Designing a minibinder for PqqD

The target is PqqD, the peptide chaperone of pyrroloquinoline quinone biosynthesis, from Alphaproteobacteria: MTALRERAVVSLRSVPSLPKHVRIQYDPLRQAFAVLSPEKIFWPNDVSLDILRRCDGRSTVGDIIAGLAADYEAEQEAVATDVIAFLQEWSDKLLVRL

The starting binder has 77 residues: GREMSAEEIIRFLRENGEEFIKNNPPERMLRYLLRRALRAKSYEEAKRLAEKLFGNYFLNSPEEAREFFRAGREALQ

Backbone model:
């Protein structure tokens, strides 16, 4: 018997957060931030960390895109493409809740 | 070790930045960051942006990290 789950699909109205079992933590030995989960440690690049830090359970994906576009002095459509793809991938890995 | 000049850091980014960004998500945001780094006007800004661009990537490939930082140090000679 196989339990089927529907994929959570990212939209501009999604309000992403980190699940309780996932946290961002500074490692002073490596002088870098890790993303910790029960099974794996991830070392995302700084741009990925900027996205994850905005996944606060209160901001929509649209809000996140606008904030990052301003911070990066980048066009919103380019940032939107990257943020949506990133969040979909991490949601599929159960590292982000939509 | 010796610090790289801003010009040496920018040259290093120009020679290596596009290859790093290729096939690394989030690619578009990284490219905007690289463009900012290439026009940095101070050593501290150039170094900060280079570290932001490459730092955590090299923790997943320690051999590349050692060569990257060794090559940067040797550029000071």
């Amino acid at each position: 018997m196989t339990a089927l789950r529907e994929r959570a699909v990212v939209s501009l109205r999604s309000v992403p957060s980190l699940p309780k079992h996932v946290r961002i933590q500074y490692d002073p030995l490596r002088q870098a931030f890790a993303v910790l989960s029960p099974e794996k440690i991830f070392w995302p690049n700084d741009v990925s960390l900027d996205i994850l830090r905005r996944c606060d359970g209160r901001s929509t994906v649209g809000d996140i895109i606008a904030g990052l576009a301003a911070d990066y002095e980048a066009e919103q459509e380019a940032v939107a493409t990257d943020v949506i793809a990133f969040l979909q991938e991490w949601s599929d890995k159960l590292l982000v809740r939509l | 070790g010796r610090e790289m000049s801003a010009e040496e850091i920018i040259r290093f980014l120009r020679e290596n930045g596009e290859e790093f960004i290729k096939n690394n998500p989030p690619e578009r945001m990284l490219r905007y960051l690289l463009r900012r780094a290439l026009r940095a006007k101070s050593y501290e800004e150039a170094k900060r942006l280079a570290e932001k661009l490459f730092g955590n990537y090299f923790l997943n490939s320690p051999e590349e990290a050692r060569e990257f930082f060794r090559a940067g140090r040797e550029a000071l000679q």

The site is largely helical, with a hydrophobic patch formed by target Val47, Leu68, Tyr72 and Val79, and acidic side chains at Asp46, Asp50 and Asp82. The binder meets it with helix 2, the preceding loop and part of helix 3.

All structures and changes in binding here are computed predictions, not measurements. Each round mutates the template, meaning the best binder so far.

Problem: Does predicted binding survive p.Pro26Leu/p.Gly55Ala/p.Asn56Thr intact?

Solution: No, it weakens greatly, and the template stays. Binder Pro26 originally rests against target Val47 and Asp82, while the other two loop positions make no steady contact. The variant has no reliable pose. Losing proline's rigidity may matter, but the three mutations cannot be separated.

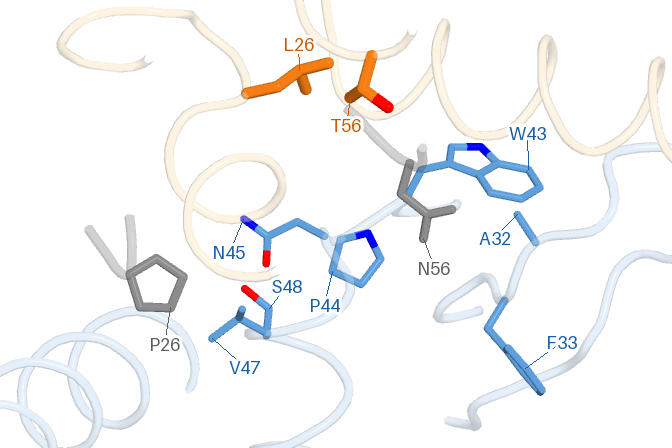
Mutations p.Pro26Leu/p.Asn56Thr are overlaid on the template's pose near target Trp43, Asn45 and Val47, with old side chains gray, new ones orange and target residues blue. Only one of the repeated predictions is pictured each time, with dashes for its possible hydrogen bonds; the description keeps to bonds found in a majority of the models.

Problem: What's the verdict on p.Pro25His/p.Tyr32Glu/p.Lys52His?

Solution: Unfavourable, with weaker predicted binding. In the template, binder Pro25 makes a backbone hydrogen bond to target Asn45, binder Tyr32 touches target Ala74, and binder Lys52 forms salt bridges with target Asp46 and Asp50. The new contacts are uncertain, but a mostly neutral histidine would probably replace that lysine poorly.

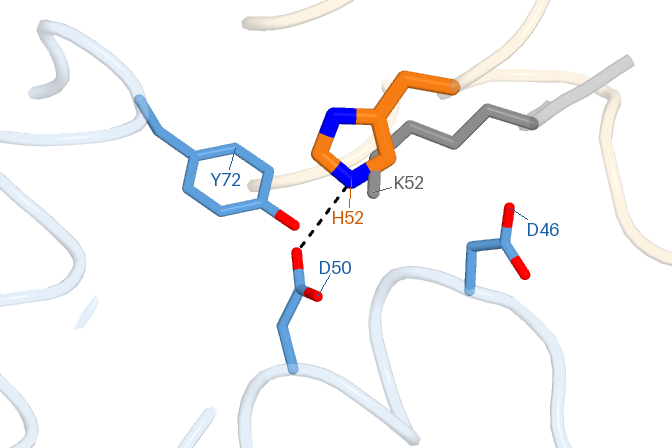
Mutation p.Lys52His appears beside target Asp46, Asp50 and Tyr72.

Problem: Does the p.Pro26Leu/p.Met29Ala/p.Asn56Ile variant retain less predicted affinity than the template?

Solution: Yes, far less. Binder Met29, on helix 2, reaches target Val47, Leu68, Tyr72 and Val79. Alanine could leave that hydrophobic patch uncovered, although two loop residues change too and the variant cannot be placed with confidence.

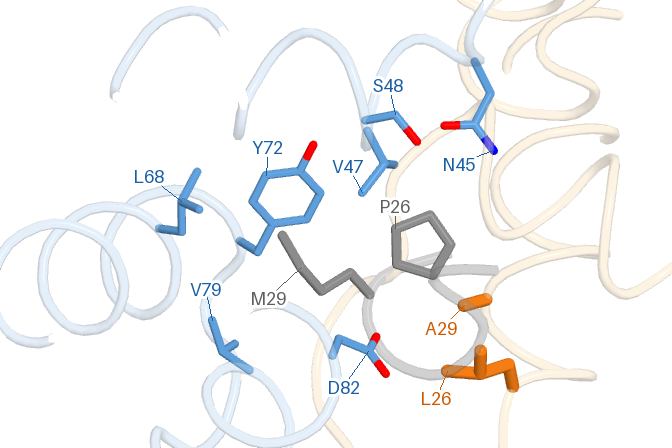
Mutations p.Met29Ala/p.Pro26Leu are overlaid on the template's pose near target Val47, Tyr72 and Val79.

Problem: Does p.Arg28Ser/p.Met29Trp/p.Asn56Val reduce modelled binding?

Solution: Yes, sharply. Binder Arg28 lies along target Ala78 and Thr81 and pairs its charge with target Asp82. Serine cannot supply that salt bridge, and tryptophan may be too bulky for methionine's place. Without a dependable pose, both explanations remain inferences.

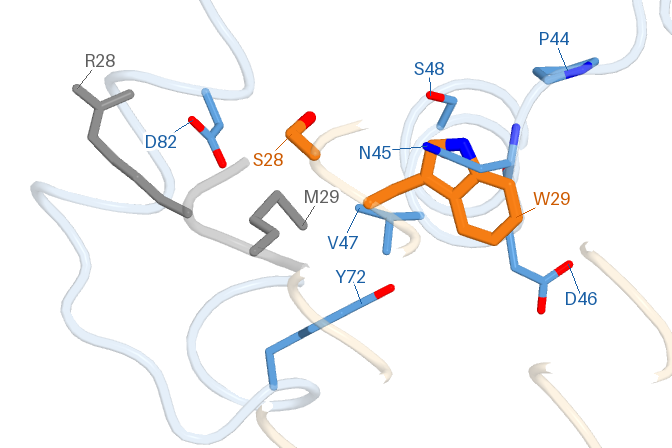
Mutations p.Met29Trp/p.Arg28Ser are overlaid on the template's pose near target Val47, Tyr72 and Asp82.

Problem: Is predicted binding tighter, looser or the same with p.Met29Leu/p.Ala75Met?

Solution: Looser, so the starting design remains the template. Leucine keeps binder position 29 hydrophobic, and binder Ala75, on helix 4, has no steady target contact to lose. The variant's placement is uncertain, and the contacts do not explain the decline.

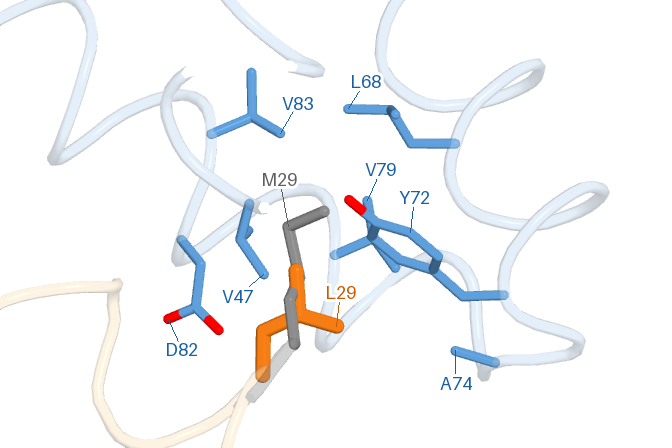
Mutation p.Met29Leu appears among target Val47, Leu68, Tyr72 and Val79.

Problem: Does computed binding survive p.Met29Leu/p.Leu30Met/p.Tyr32Ala intact?

Solution: Yes, and it improves, making this the new template. Binder Leu29 trades target Leu68 for Ile51 and keeps its backbone hydrogen bond to target Asp82. Binder Met30 still covers target Val47, while the small Ala32 only grazes target Tyr72 and Ala74. Binder Arg36 gains a hydrogen bond to the backbone of target Asp71, perhaps because removing the tyrosine ring lets helix 2 settle differently. The previous round also has Leu29, so the accompanying mutations evidently matter.

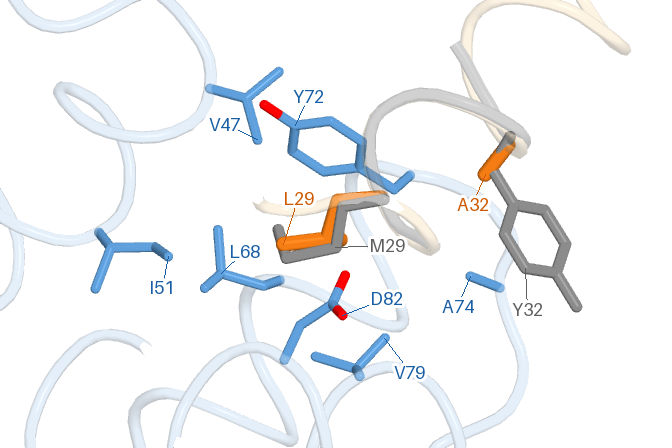
Mutations p.Met29Leu/p.Tyr32Ala appear with target Val47, Ile51, Tyr72 and Ala74.

Problem: What's the verdict on p.Ile21Val/p.Arg36Lys?

Solution: Favourable: predicted binding improves, and both mutations join the template. Binder Lys36 keeps arginine's hydrogen bond to target Asp71 and salt bridge with Glu73, and adds contact with target Tyr72. Its slimmer, flexible side chain may fit better there. However, binder Val21, on helix 1, could contribute without touching the target. The gain comes despite binder Lys52 losing its bridge to target Asp46.

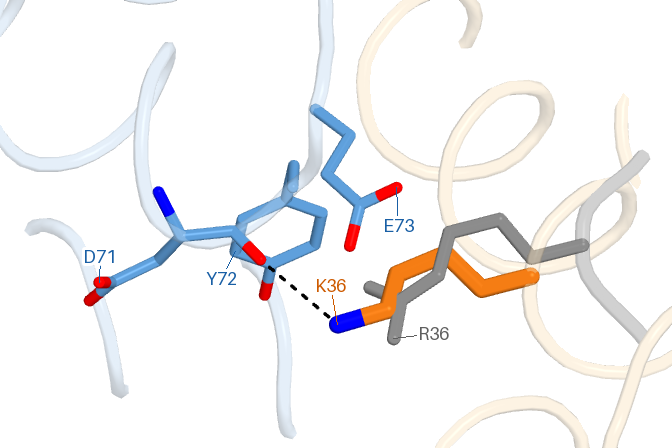
Mutation p.Arg36Lys appears beside target Asp71, Tyr72 and Glu73.

Problem: Does the p.Pro26Leu/p.Leu29Tyr/p.Met30Ala variant retain less expected affinity than the template?

Solution: Yes, much less. All three original binder residues touch target Val47. No trustworthy pose emerges, but replacing the proline, adding a large ring with a polar tip and trimming the methionine plausibly disrupts this hydrophobic cluster.

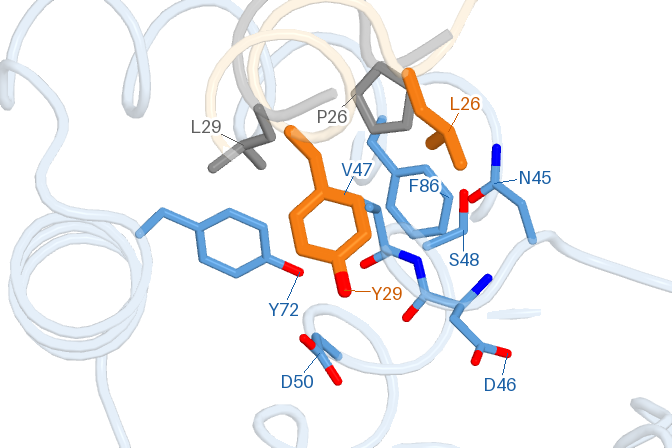
Mutations p.Leu29Tyr/p.Pro26Leu are overlaid on the template's pose near target Val47, Tyr72 and Phe86.

Problem: Does p.Pro25Thr/p.Pro26Tyr/p.Leu33Trp reduce predicted binding?

Solution: Yes, greatly. The two binder prolines normally meet target Asn45, Val47 and Asp82, while binder Leu33 leans on target Tyr72. A looser loop and two bulky rings may spoil the fit, though the new arrangement is unresolved.

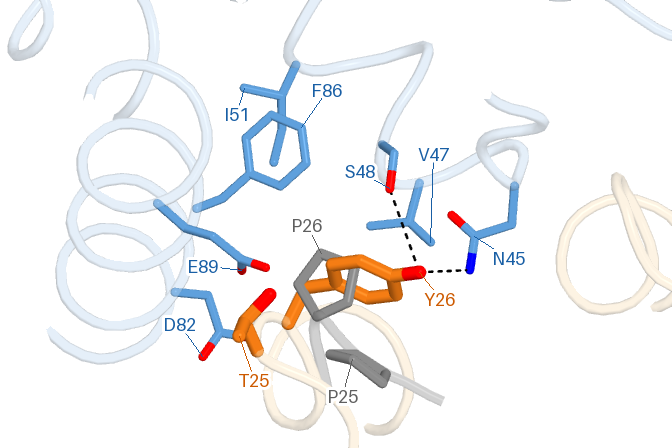
Mutations p.Pro26Tyr/p.Pro25Thr appear near target Asn45, Val47 and Asp82.

Problem: Is modelled binding tighter, looser or the same with p.Pro26Val/p.Leu33Ser/p.Tyr57Trp?

Solution: Far looser. Binder Val26 keeps target Val47 but exchanges Asp82 for Phe86. Binder Ser33 still touches target Tyr72, and binder position 57 remains without a steady contact. Binder Pro25 loses its hydrogen bond to target Asn45, and binder Lys36 leaves target Tyr72, suggesting a shift that spreads beyond the mutated residues.

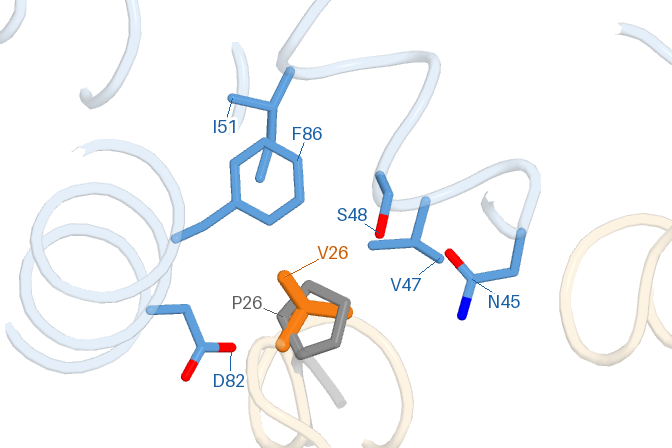
Mutation p.Pro26Val appears near target Val47, Asp82 and Phe86.

Problem: Does predicted binding survive p.Ser5Thr/p.Tyr43Arg/p.Glu51Arg intact?

Solution: Yes, and it improves, so all three enter the template. None makes a steady target contact before or after. Binder Lys52 regains its salt bridge with target Asp46, while binder Lys36 loses contact with target Tyr72. The two arginines make helix 3 more positive, which may suit this acidic site, but no single mutation can take the credit.

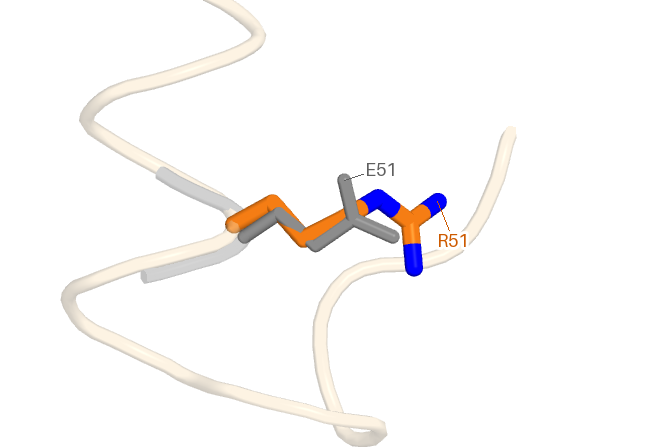
Mutation p.Glu51Arg is shown with no target residue close enough to draw.

Problem: What's the verdict on p.Leu29Lys/p.Lys52Glu?

Solution: Unfavourable, with far weaker computed binding. The variant finds no convincing pose. In the template's arrangement, binder Lys29 would put a charge into the hydrophobic patch, and binder Glu52 would face the like charges of target Asp46 and Asp50. Either could be costly.

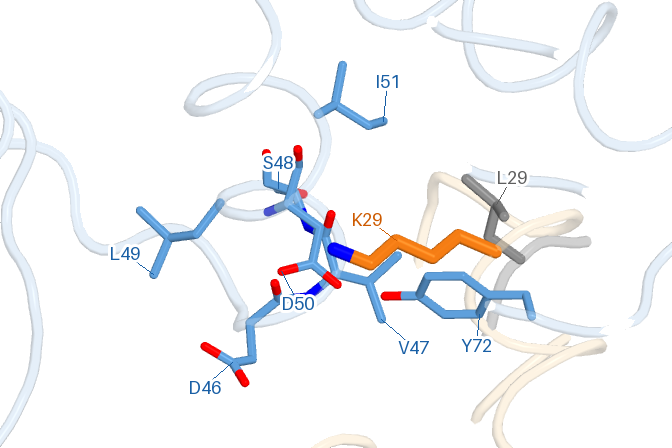
Mutation p.Leu29Lys is overlaid on the template's pose near target Val47, Ile51 and Tyr72.

Problem: Does the p.Asn24Pro/p.Lys36Arg variant retain less predicted affinity than the template?

Solution: Yes, far less. Binder Arg36 keeps the hydrogen bond to target Asp71 and touches Tyr72, but loses the salt bridge with Glu73. Binder position 24 only brushes target Asn45 either way, though proline may strain the loop. An earlier template forms that bridge with Arg36, so arginine alone is a doubtful explanation.

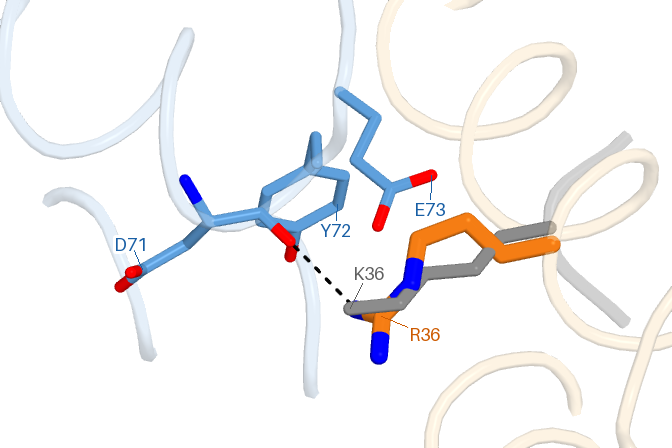
Mutation p.Lys36Arg appears beside target Asp71, Tyr72 and Glu73.

Problem: Does p.Ala32Ser/p.Lys52Ile/p.Asn56Tyr reduce expected binding?

Solution: Yes, steeply. Binder Ala32 and Asn56 only skim the target in the template, whereas Lys52 pairs with two target aspartates. Isoleucine cannot make those salt bridges, a likely cost, although the variant's own contacts are uncertain.

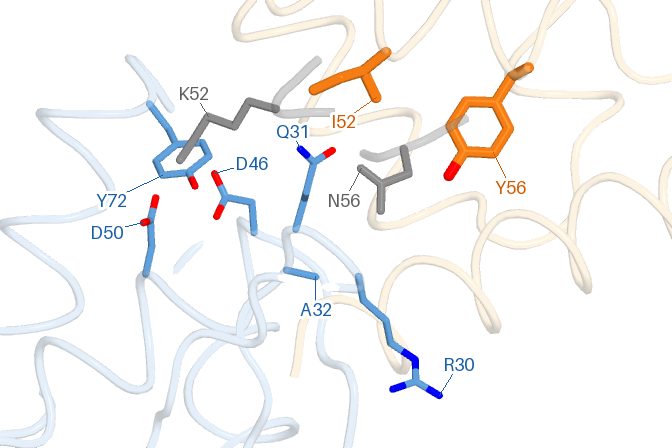
Mutations p.Lys52Ile/p.Asn56Tyr are overlaid on the template's pose near target Gln31, Asp46 and Asp50.

Problem: Is predicted binding tighter, looser or the same with p.Pro26Asn/p.Leu29Ile/p.Arg39Leu?

Solution: Much looser. Binder Asn26 adds a hydrogen bond to target Ser48, but binder Ile29 misses target Ile51, and binder Leu39 gives up arginine's salt bridge with target Glu73. Binder Met30 also leaves target Val47, and binder Lys36 loses its bond to target Asp71. One new hydrogen bond apparently cannot offset losses along helix 2.

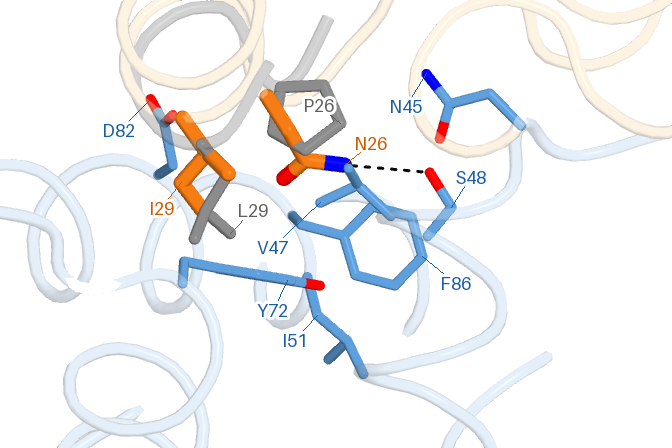
Mutations p.Leu29Ile/p.Pro26Asn appear with target Val47, Ser48 and Ile51.

Problem: Does modelled binding survive p.Ala32Arg/p.Lys52Arg/p.Phe54Met intact?

Solution: No, it weakens. Binder Arg32 bonds to the backbone of target Tyr72 and Glu73 and bridges to Glu73. Binder Arg52 keeps both salt bridges and adds a hydrogen bond to target Tyr72, while binder position 54 stays off the interface. Yet binder Leu29 loses target Ile51, and binder Lys36 loses its bond to target Asp71 and its packing against Glu73. The new contacts may displace better ones.

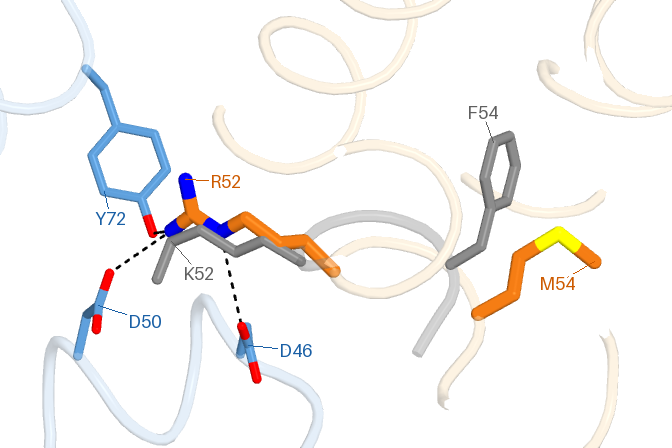
Mutations p.Lys52Arg/p.Phe54Met appear with target Asp46, Asp50 and Tyr72.

Problem: What's the verdict on p.Pro25Asn/p.Leu29Phe/p.Lys36His?

Solution: Unfavourable, with much weaker predicted binding. No reliable pose is available. Phenylalanine may crowd the hydrophobic patch, histidine probably pairs poorly with target Glu73, and asparagine may loosen the binder loop beside target Asn45.

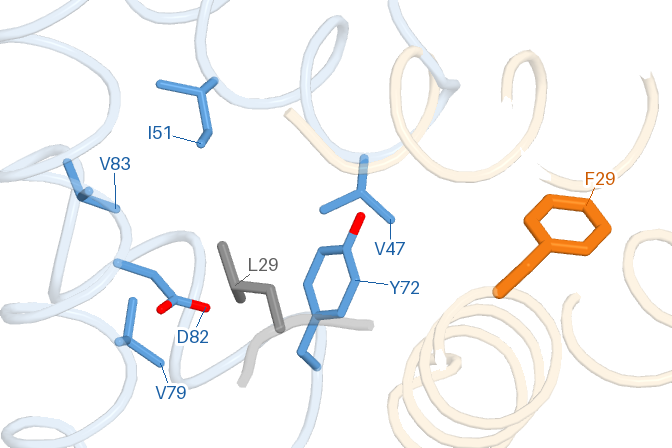
Mutation p.Leu29Phe is overlaid on the template's pose near target Val47, Ile51 and Val79.

Problem: Does the p.Pro26Val/p.Glu27Phe/p.Leu33Lys variant retain less computed affinity than the template?

Solution: Yes, far less. Binder Glu27 scarcely reaches target Asp82, so the likelier costs are losing Pro26 and replacing the leucine against target Tyr72 with a charged residue. The pose is too uncertain to confirm either.

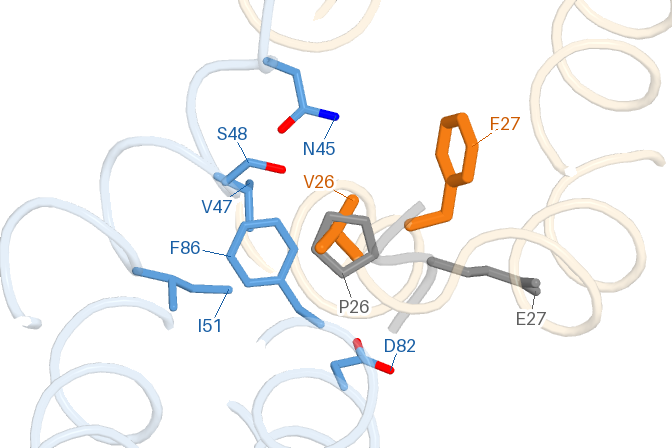
Mutations p.Pro26Val/p.Glu27Phe appear near target Val47, Asp82 and Phe86.

Problem: Does p.Pro26Glu/p.Arg28Gly reduce predicted binding?

Solution: Yes, greatly. Binder Glu26 makes hydrogen bonds to target Asn45 and Ser48, but binder Gly28 keeps only its backbone bond to target Asp82, losing arginine's packing and salt bridge. Binder Pro25 also loses its bond to target Asn45, and binder Lys52 its bridge to target Asp46. Flexible glycine may additionally unsettle the start of helix 2.

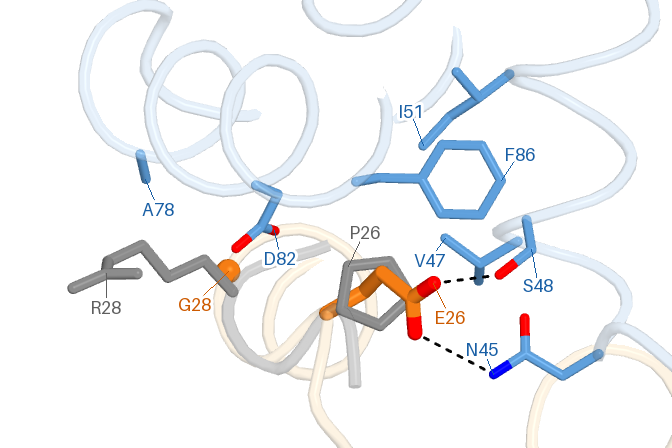
Mutations p.Pro26Glu/p.Arg28Gly appear with target Asn45, Ser48 and Asp82.

The best design is the template from round eleven, predicted to bind far better than the start. It carries p.Ser5Thr/p.Ile21Val/p.Met29Leu/p.Leu30Met/p.Tyr32Ala/p.Arg36Lys/p.Tyr43Arg/p.Glu51Arg, and its interface is modelled with confidence.

Its sequence is: GREMTAEEIIRFLRENGEEFVKNNPPERLMRALLRKALRAKSREEAKRLARKLFGNYFLNSPEEAREFFRAGREALQ

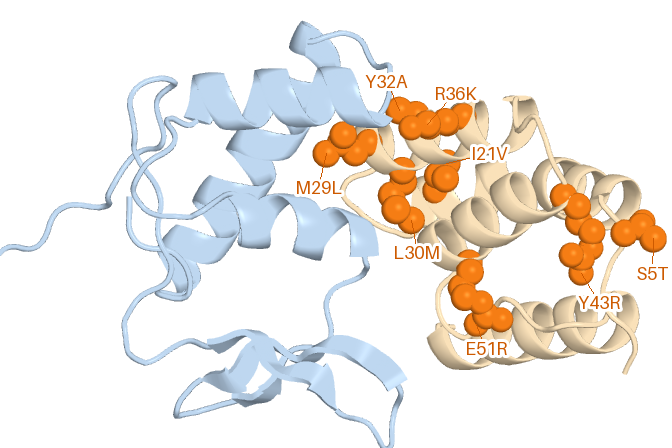
The final complex shows the target in pale blue and the binder in pale orange, with side chains that differ from the start as orange spheres.

What does this target want from a binder? The predictions favour a hydrophobic centre of moderate size: binder Leu29 among target Val47, Ile51, Tyr72 and Val79, flanked by binder Met30 and Leu33, with a small alanine at position 32. They also favour keeping binder Pro25 and Pro26 in the loop beside target Asn45 and Val47.

Around that centre, they favour positive side chains facing the target's acids: binder Arg28 for target Asp82, binder Lys36 and Arg39 for target Glu73, and binder Lys52 for target Asp46 and Asp50. Extra positive charge on helix 3 may help.

Because every round combines mutations, these preferences are inferred. The predictions argue against replacing the two prolines, putting a tiny, aromatic or charged residue at binder position 29, removing the positive charges at the rim, or gaining polar contacts at the expense of existing packing.